Editing a minibinder against barstar

The target is a bacterial protein containing a barstar (barnase inhibitor) domain: MKDFYVGFEGEPEIRFVVNGVGVPEQVLRIWDGYFDAIVERIELESGQWTGLALPYHLHEGWYDGAPWKVPDLVHVLGQWRRIRTAGLSPQCLEVHAAVLELLNTAVECNAEVWISEE

The starting binder is a 91-residue helical miniprotein: SEMDEMRLRHIYNKLQRLRGFLLELIKRYKDKDVRRFYEYILRKVEFYLRKVKKVMDKENPEKREINKVIKEANDLHREFKKRYKEIKKAE

This is the structural model for those sequences.
């Protein structure tokens, strides 16, 4: 997994962590600016925030500082896959692809994904 | 640089999101001390929105100036998060 936080020391970091039996631990480090640019593109589903967008827009999971387990990983994978990437910077495109790969791996391996902000 | 422009735009958008959140919180809370805190943070958010915009509008802002305003805005976010966490626990 690539590190997308290098050069942003002192600014917030988003971490994705994959945990599962027989799965090597995977950690993805992301500058919060890349993460925000991508996640802000997730649209409402039937007038509601769902999946990853729900805790993001409610702010409670993000403002608590605690690691947050991604619910319904198959749904979140689909949600992430559907994000429109037109106009994203090259760096954001790499981040989007890296998260997509991480989520695919977690689904295939029946692993958990945890997100934290530091 | 292009990276610094991206960092400034990010912090500007982050401040705008916090501003919107604070406006919603102020509408909903009746506790005077809690509301005063949100209004205090809101005033600082609006100040830093102007300060960041001023730096963004410069042709060649100094790196030190960019780093300082980004640090100050992130410090404000940390101040809000700490108190907000305490407020939510008390509910």
């Amino acid at each position: 997994m690539k590190d997308f936080y290098v050069g942003f020391e002192g600014e917030p970091e988003i971490r994705f962590v994959v945990n599962g039996v027989g799965v090597p631990e995977q950690v993805l480090r992301i500058w919060d600016g890349y993460f925000d640019a991508i996640v802000e593109r997730i649209e409402l589903e039937s007038g509601q925030w769902t999946g990853l967008a729900l805790p993001y827009h409610l702010h409670e999971g993000w403002y608590d500082g605690a690691p947050w387990k991604v619910p319904d990983l198959v749904h979140v994978l689909g949600q992430w896959r559907r994000i429109r990437t037109a106009g994203l910077s090259p760096q954001c495109l790499e981040v989007h692809a890296a998260v997509l790969e991480l989520l695919n791996t977690a689904v295939e391996c029946n692993a958990e994904v945890w997100i934290s902000e530091e | 640089s292009e990276m610094d422009e991206m960092r400034l735009r990010h912090i500007y958008n982050k401040l705008q999101r916090l501003r919107g959140f604070l406006l919603e919180l102020i509408k909903r809370y009746k506790d005077k001390d809690v509301r005063r805190f949100y209004e205090y943070i809101l005033r600082k958010v609006e100040f830093y929105l102007r300060k960041v915009k001023k730096v963004m509008d410069k042709e060649n802002p100094e790196k030190r100036e960019i780093n300082k305003v980004i640090k100050e805005a992130n410090d404000l976010h940390r101040e809000f998060k700490k108190r907000y966490k305490e407020i939510k626990k008390a509910e």

The binder's first and third helices face a site that mixes acidic target residues, including Glu11, Asp32, Asp36, Glu40 and Glu60, with the rings of Phe8, Trp31, His59 and Tyr63. All structures and binding outcomes here are computational estimates, not measurements. Each step edits the baseline, the best design so far, and is compared with it.

1. Binder Ile70, in the third helix, rests against target Glu11. What does I70W do? Result: the design is predicted to bind far worse and is dropped. The model cannot place the binder reliably, so there are no new contacts to interpret. Tryptophan may be too bulky here.

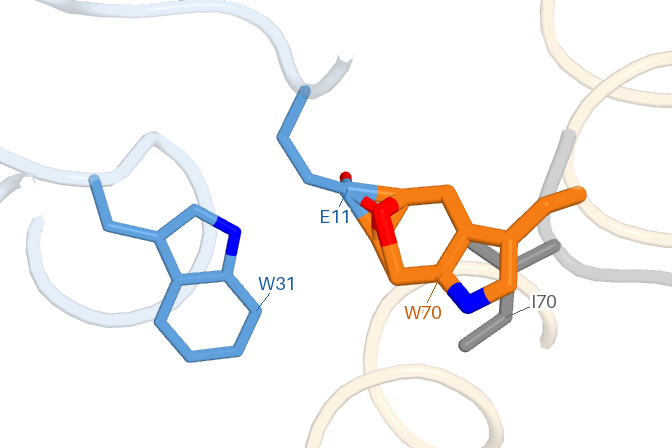
Close-up of I70W with target Glu11 and Trp31, with the old side chain gray, the new one orange and target residues blue, as in all close-ups. In every panel, a dashed line is a polar contact in that particular model; a bond that most other predictions lack is treated as absent in the text.

2. Binder Arg17, in the first helix, lies against target Asp36 and Glu40 and forms salt bridges with both. How does R17H fare? Result: a predicted loss, so arginine stays. Histidine only grazes target Glu40, Tyr56 and His59. Shorter and mostly neutral, it probably cannot engage the two acids as arginine does.

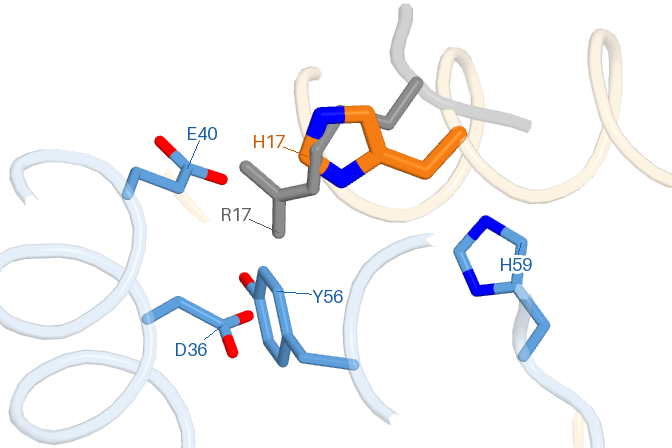
Close-up of R17H with target Asp36, Glu40, Tyr56 and His59.

3. Binder Lys14, a turn earlier, forms a salt bridge with target Asp32. What follows from reversing its charge with K14E? Result: the design is less likely to bind, by the model, and is discarded. The glutamate sits close to target Asp32 and Asp36, where repulsion between like charges is the probable cost.

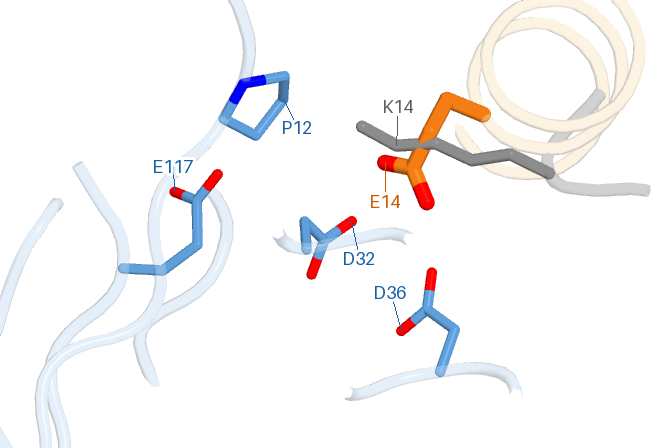
Close-up of K14E with target Pro12, Asp32, Asp36 and Glu117.

4. Binder Ile70 touches the acidic target Glu11. What happens with a positive side chain, I70R? Result: a large predicted loss, and isoleucine remains. Arginine keeps the contact and adds a salt bridge to Glu11, while binder Arg7 and His10 gain hydrogen bonds to the target. These contacts do not explain the loss, though the position may suit a smaller, nonpolar residue.

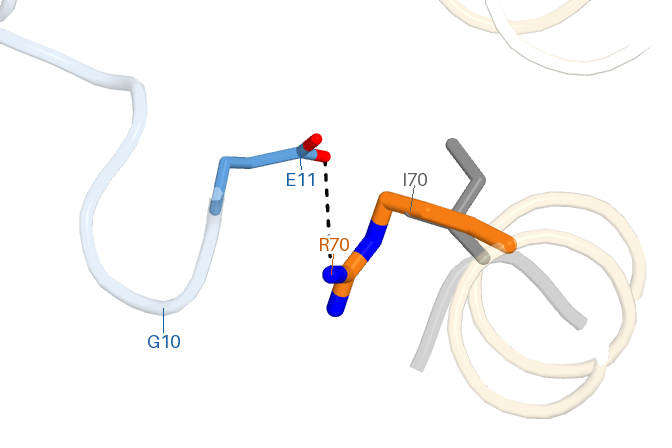
Close-up of I70R with target Gly10 and Glu11.

5. Binder Lys14 still pairs with target Asp32. How does the neutral K14N compare? Result: predicted binding is about the same, and the baseline stands. Asparagine only brushes target Pro12, Asp32, Asp36 and Tyr63. Together with step 3, this suggests that avoiding negative charge here matters more than keeping the salt bridge.

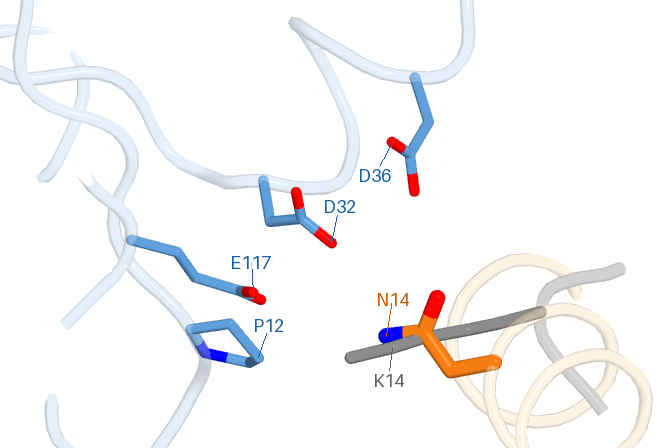
Close-up of K14N with target Pro12, Asp32, Asp36 and Glu117.

6. Binder Arg17 bridges target Asp36 and Glu40, while binder Tyr84, in the third helix, leans on target Tyr63. What do R17V and Y84E do together? Result: the pair is predicted to bind far worse, and neither edit is kept. The binder shifts on the target, Val17 hardly reaches target Glu60, and Glu84 finds no lasting partner. The lost salt bridges plausibly contribute, but the two edits' effects cannot be separated.

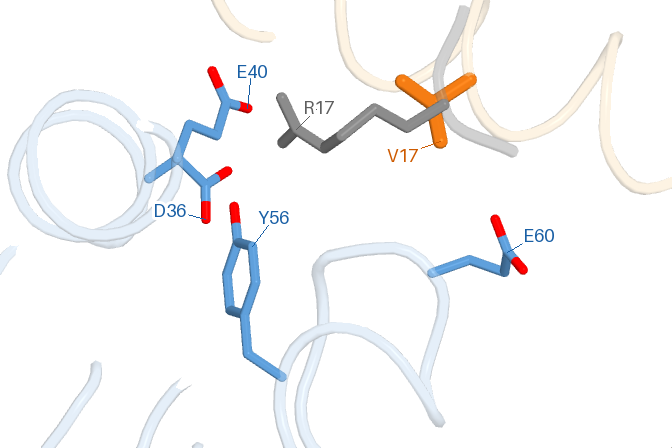
Close-up of R17V with target Asp36, Glu40, Tyr56 and Glu60.

7. Binder Arg7, in the first helix, lies against target Phe8 and Trp31 and forms a salt bridge with Glu11. What comes of R7F? Result: the design is far less likely to bind, by the model, and is rejected. No dependable bound arrangement emerges. Phenylalanine could in principle meet the rings, but it has no charge for Glu11, which may be the problem.

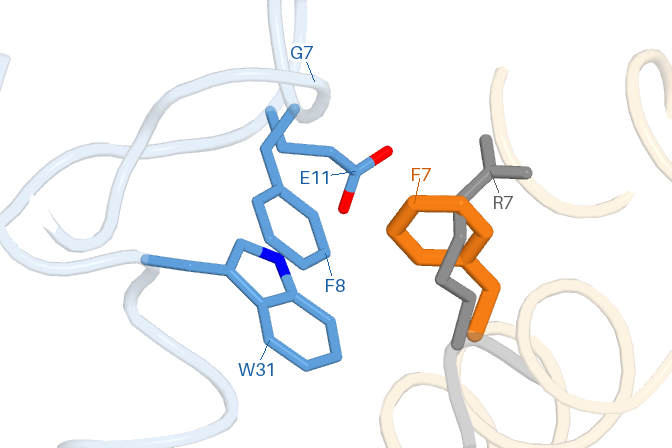
Close-up of R7F with target Gly7, Phe8, Glu11 and Trp31.

8. Binder Met3, near the start of the first helix, touches target Phe8. What is the effect of M3R? Result: a predicted gain, and this design becomes the baseline. Arginine keeps the Phe8 contact and donates a hydrogen bond to the backbone of target Gly7. Its long stem and polar tip suit both roles, although this comparison does not establish that the new bond causes the gain.

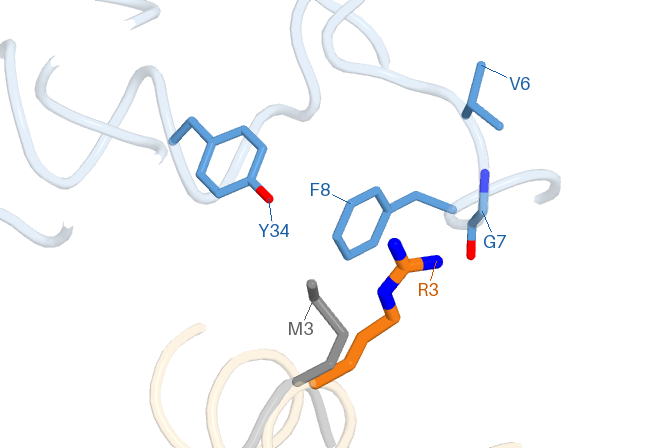
Close-up of M3R with target Val6, Gly7, Phe8 and Tyr34.

9. Binder His10, in the first helix, nestles against target Trp31, Asp32, Gly33 and Asp36, with a hydrogen bond to Asp32. How does H10F fare? Result: the model predicts far worse binding, so histidine stays. Phenylalanine touches the same residues plus target Pro12, but cannot make the hydrogen bond, and binder Arg17 loses its snug fit against target Asp36 and Glu40. This acidic spot seems to need a polar ring.

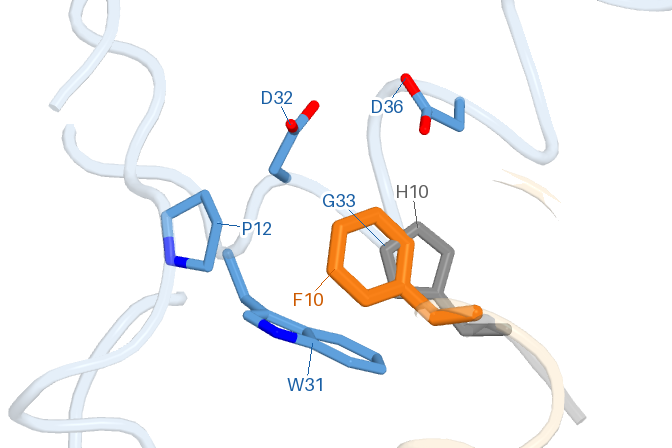
Close-up of H10F with target Pro12, Trp31, Asp32, Gly33 and Asp36.

10. Binder Arg17 reaches target Asp36 and Glu40. What if R17G removes its side chain? Result: a large predicted loss, and the edit is dropped. Glycine makes no lasting target contact, and a new salt bridge from binder Lys14 to Asp36 does not compensate. Every replacement tried here gives up arginine's charge and reach, the likely common cause; glycine may also weaken the helix.

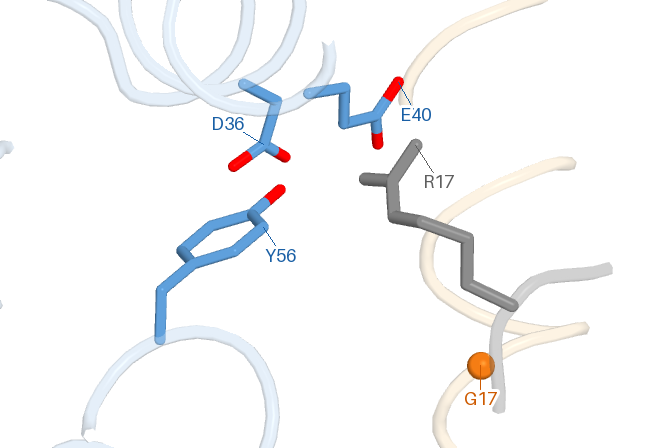
Close-up of R17G with target Asp36, Glu40 and Tyr56.

11. Binder Arg3 touches target Phe8 and hydrogen-bonds to the Gly7 backbone. What does R3I change? Result: predicted binding holds about level, and Arg3 is retained. Isoleucine keeps the Phe8 contact without the hydrogen bond. That bond therefore looks dispensable, and the contacts leave the gain over methionine in step 8 unexplained.

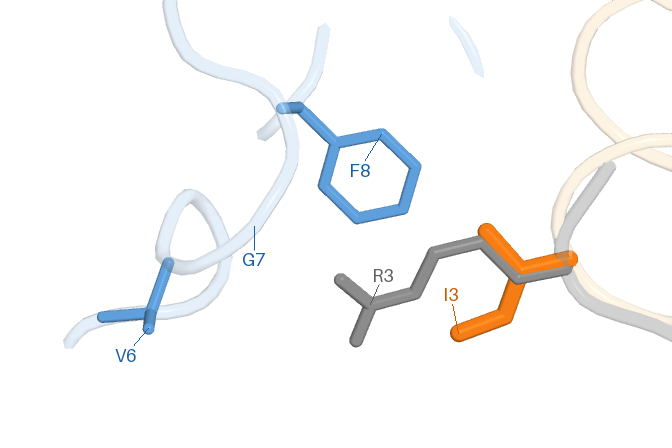
Close-up of R3I with target Val6, Gly7 and Phe8.

12. Binder Phe47, in the second helix, has no regular contact with the target. What happens with F47K? Result: no real change is predicted, and the baseline is kept. Lysine finds no partner either, so its charge is probably too far from the target's acids to matter.

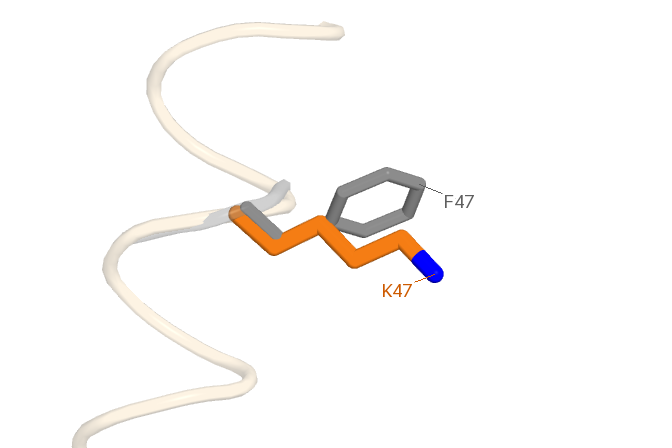
Close-up of F47K, with no target residue near enough to be drawn.

13. In the current baseline, binder Tyr84 rests against target His59. How does Y84K compare? Result: the design is predicted to bind better and becomes the baseline, carrying M3R and Y84K. Lysine forms a salt bridge with target Glu60 and a hydrogen bond to the Leu58 backbone, while binder Phe80 now meets target His59. A flexible, positive side chain probably suits these oxygen atoms better than tyrosine does.

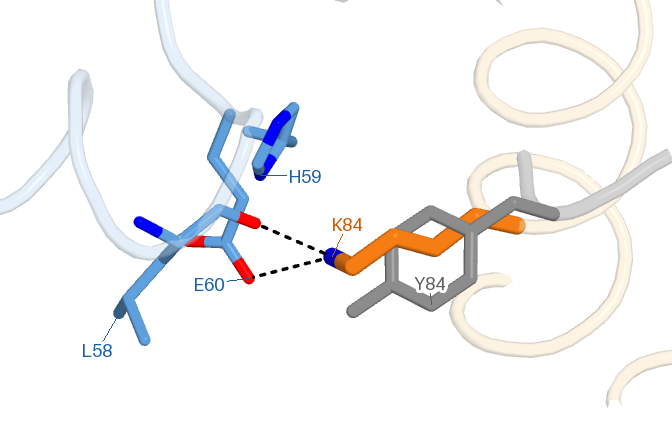
Close-up of Y84K with target Leu58, His59 and Glu60.

14. Binder Arg7 still contacts target Phe8, Trp31 and Glu11. What does R7F do on this newer baseline? Result: again a large predicted loss, so arginine stays. Phenylalanine touches both rings but lacks the salt bridge, and binder Met6, Ile70 and Asn74 lose contact with target Tyr34, Glu11 and Pro12, respectively. The link to Glu11 may steady this whole end of the interface.

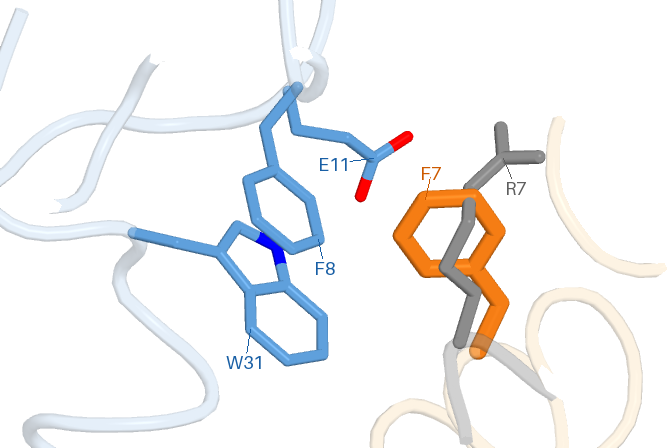
Close-up of R7F with target Phe8, Glu11 and Trp31.

15. Binder Asp33, in the second helix, makes no lasting target contact. What is the effect of D33E? Result: the design is about as likely to bind, by the model, and the edit is not adopted. Glutamate also stays clear of the target, and keeping the same charge away from the interface presumably changes little.

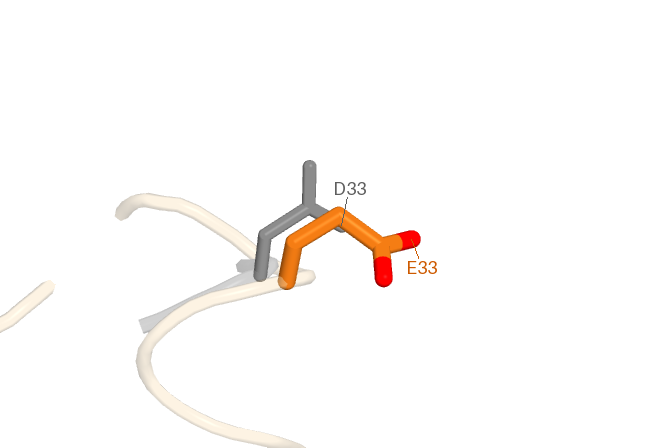
Close-up of D33E, with no target residue near enough to be drawn.

16. Binder Ile70 still lies against target Glu11. How does I70M fare? Result: the prediction is essentially unchanged, and isoleucine is kept. Methionine makes only glancing contact with Glu11. Set beside tryptophan and arginine, this suggests that a moderate, nonpolar side chain matters more here than close contact with that acid.

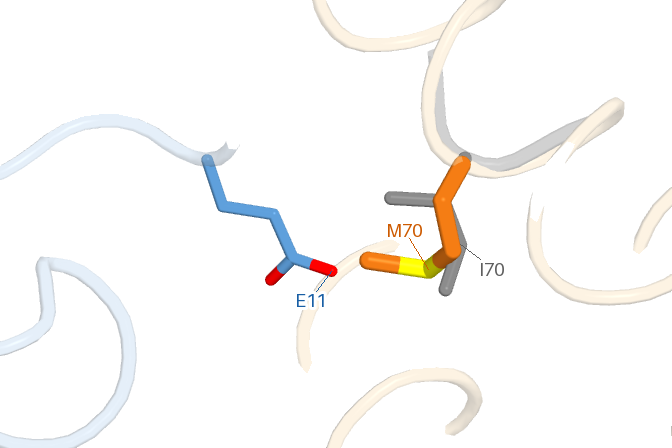
Close-up of I70M with target Glu11.

17. Binder Glu46, in the second helix, has no regular target partner, while binder Lys81, in the third, touches target Tyr63 and forms a salt bridge with Glu117. What do E46D and K81H do together? Result: the design is more likely to bind, by the model, and both edits are kept. His81 gives up the salt bridge, hydrogen-bonds to target His59 and sits against both His59 and Tyr63. Asp46 remains out of contact. A polar ring fitting among the target's rings is a plausible explanation, but neither edit is tested alone.

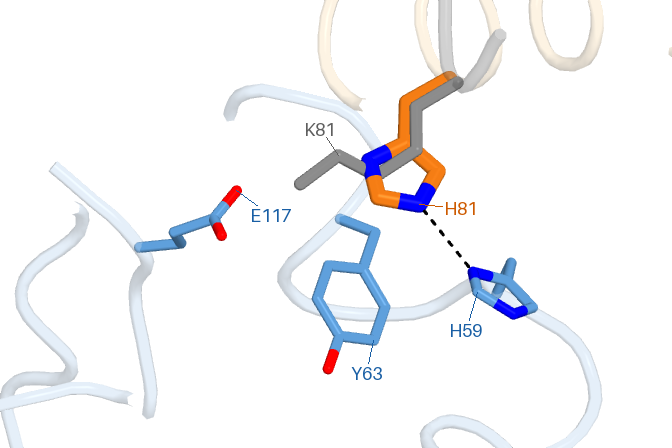
Close-up of K81H with target His59, Tyr63 and Glu117.

The best design carries M3R, E46D, K81H and Y84K. It is predicted to bind far better than the starting binder, and its interface is modelled with confidence.

Its sequence is: SERDEMRLRHIYNKLQRLRGFLLELIKRYKDKDVRRFYEYILRKVDFYLRKVKKVMDKENPEKREINKVIKEANDLHREFHKRKKEIKKAE

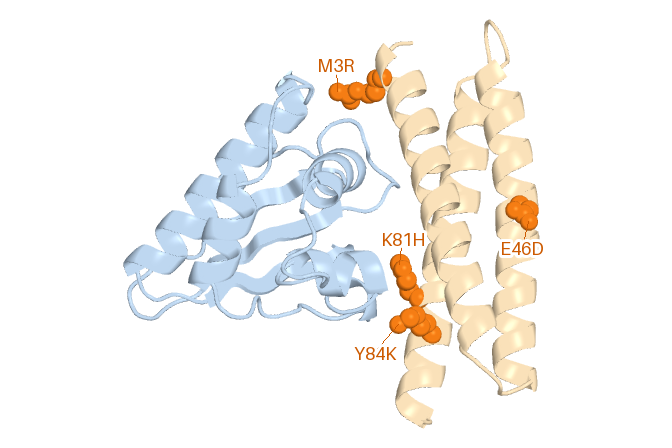
The whole final complex, with the target pale blue, the binder pale orange and side chains that differ from the start as orange spheres.

For this target, the predictions favor three anchors on the binder's first helix. Arg7 spans target Phe8, Trp31 and Glu11, His10 offers a polar ring to target Asp32, and Arg17 reaches target Asp36 and Glu40. Position 3 does well with arginine or isoleucine beside target Phe8, and position 14 accepts lysine or asparagine.

On the third helix, the predictions favor a moderate, nonpolar residue at 70 and lysine at 84, facing target Glu60 and the Leu58 backbone. Histidine at 81, beside target His59 and Tyr63, is supported only in combination with E46D. The single edits at second-helix positions 33 and 47 make little predicted difference.

The changes to avoid, by the model, are phenylalanine at 7 or 10, a short or neutral residue at 17, an acid at 14, and tryptophan or arginine at 70. Positive charge suits this acidic surface at particular positions, but an added salt bridge does not by itself ensure a predicted gain.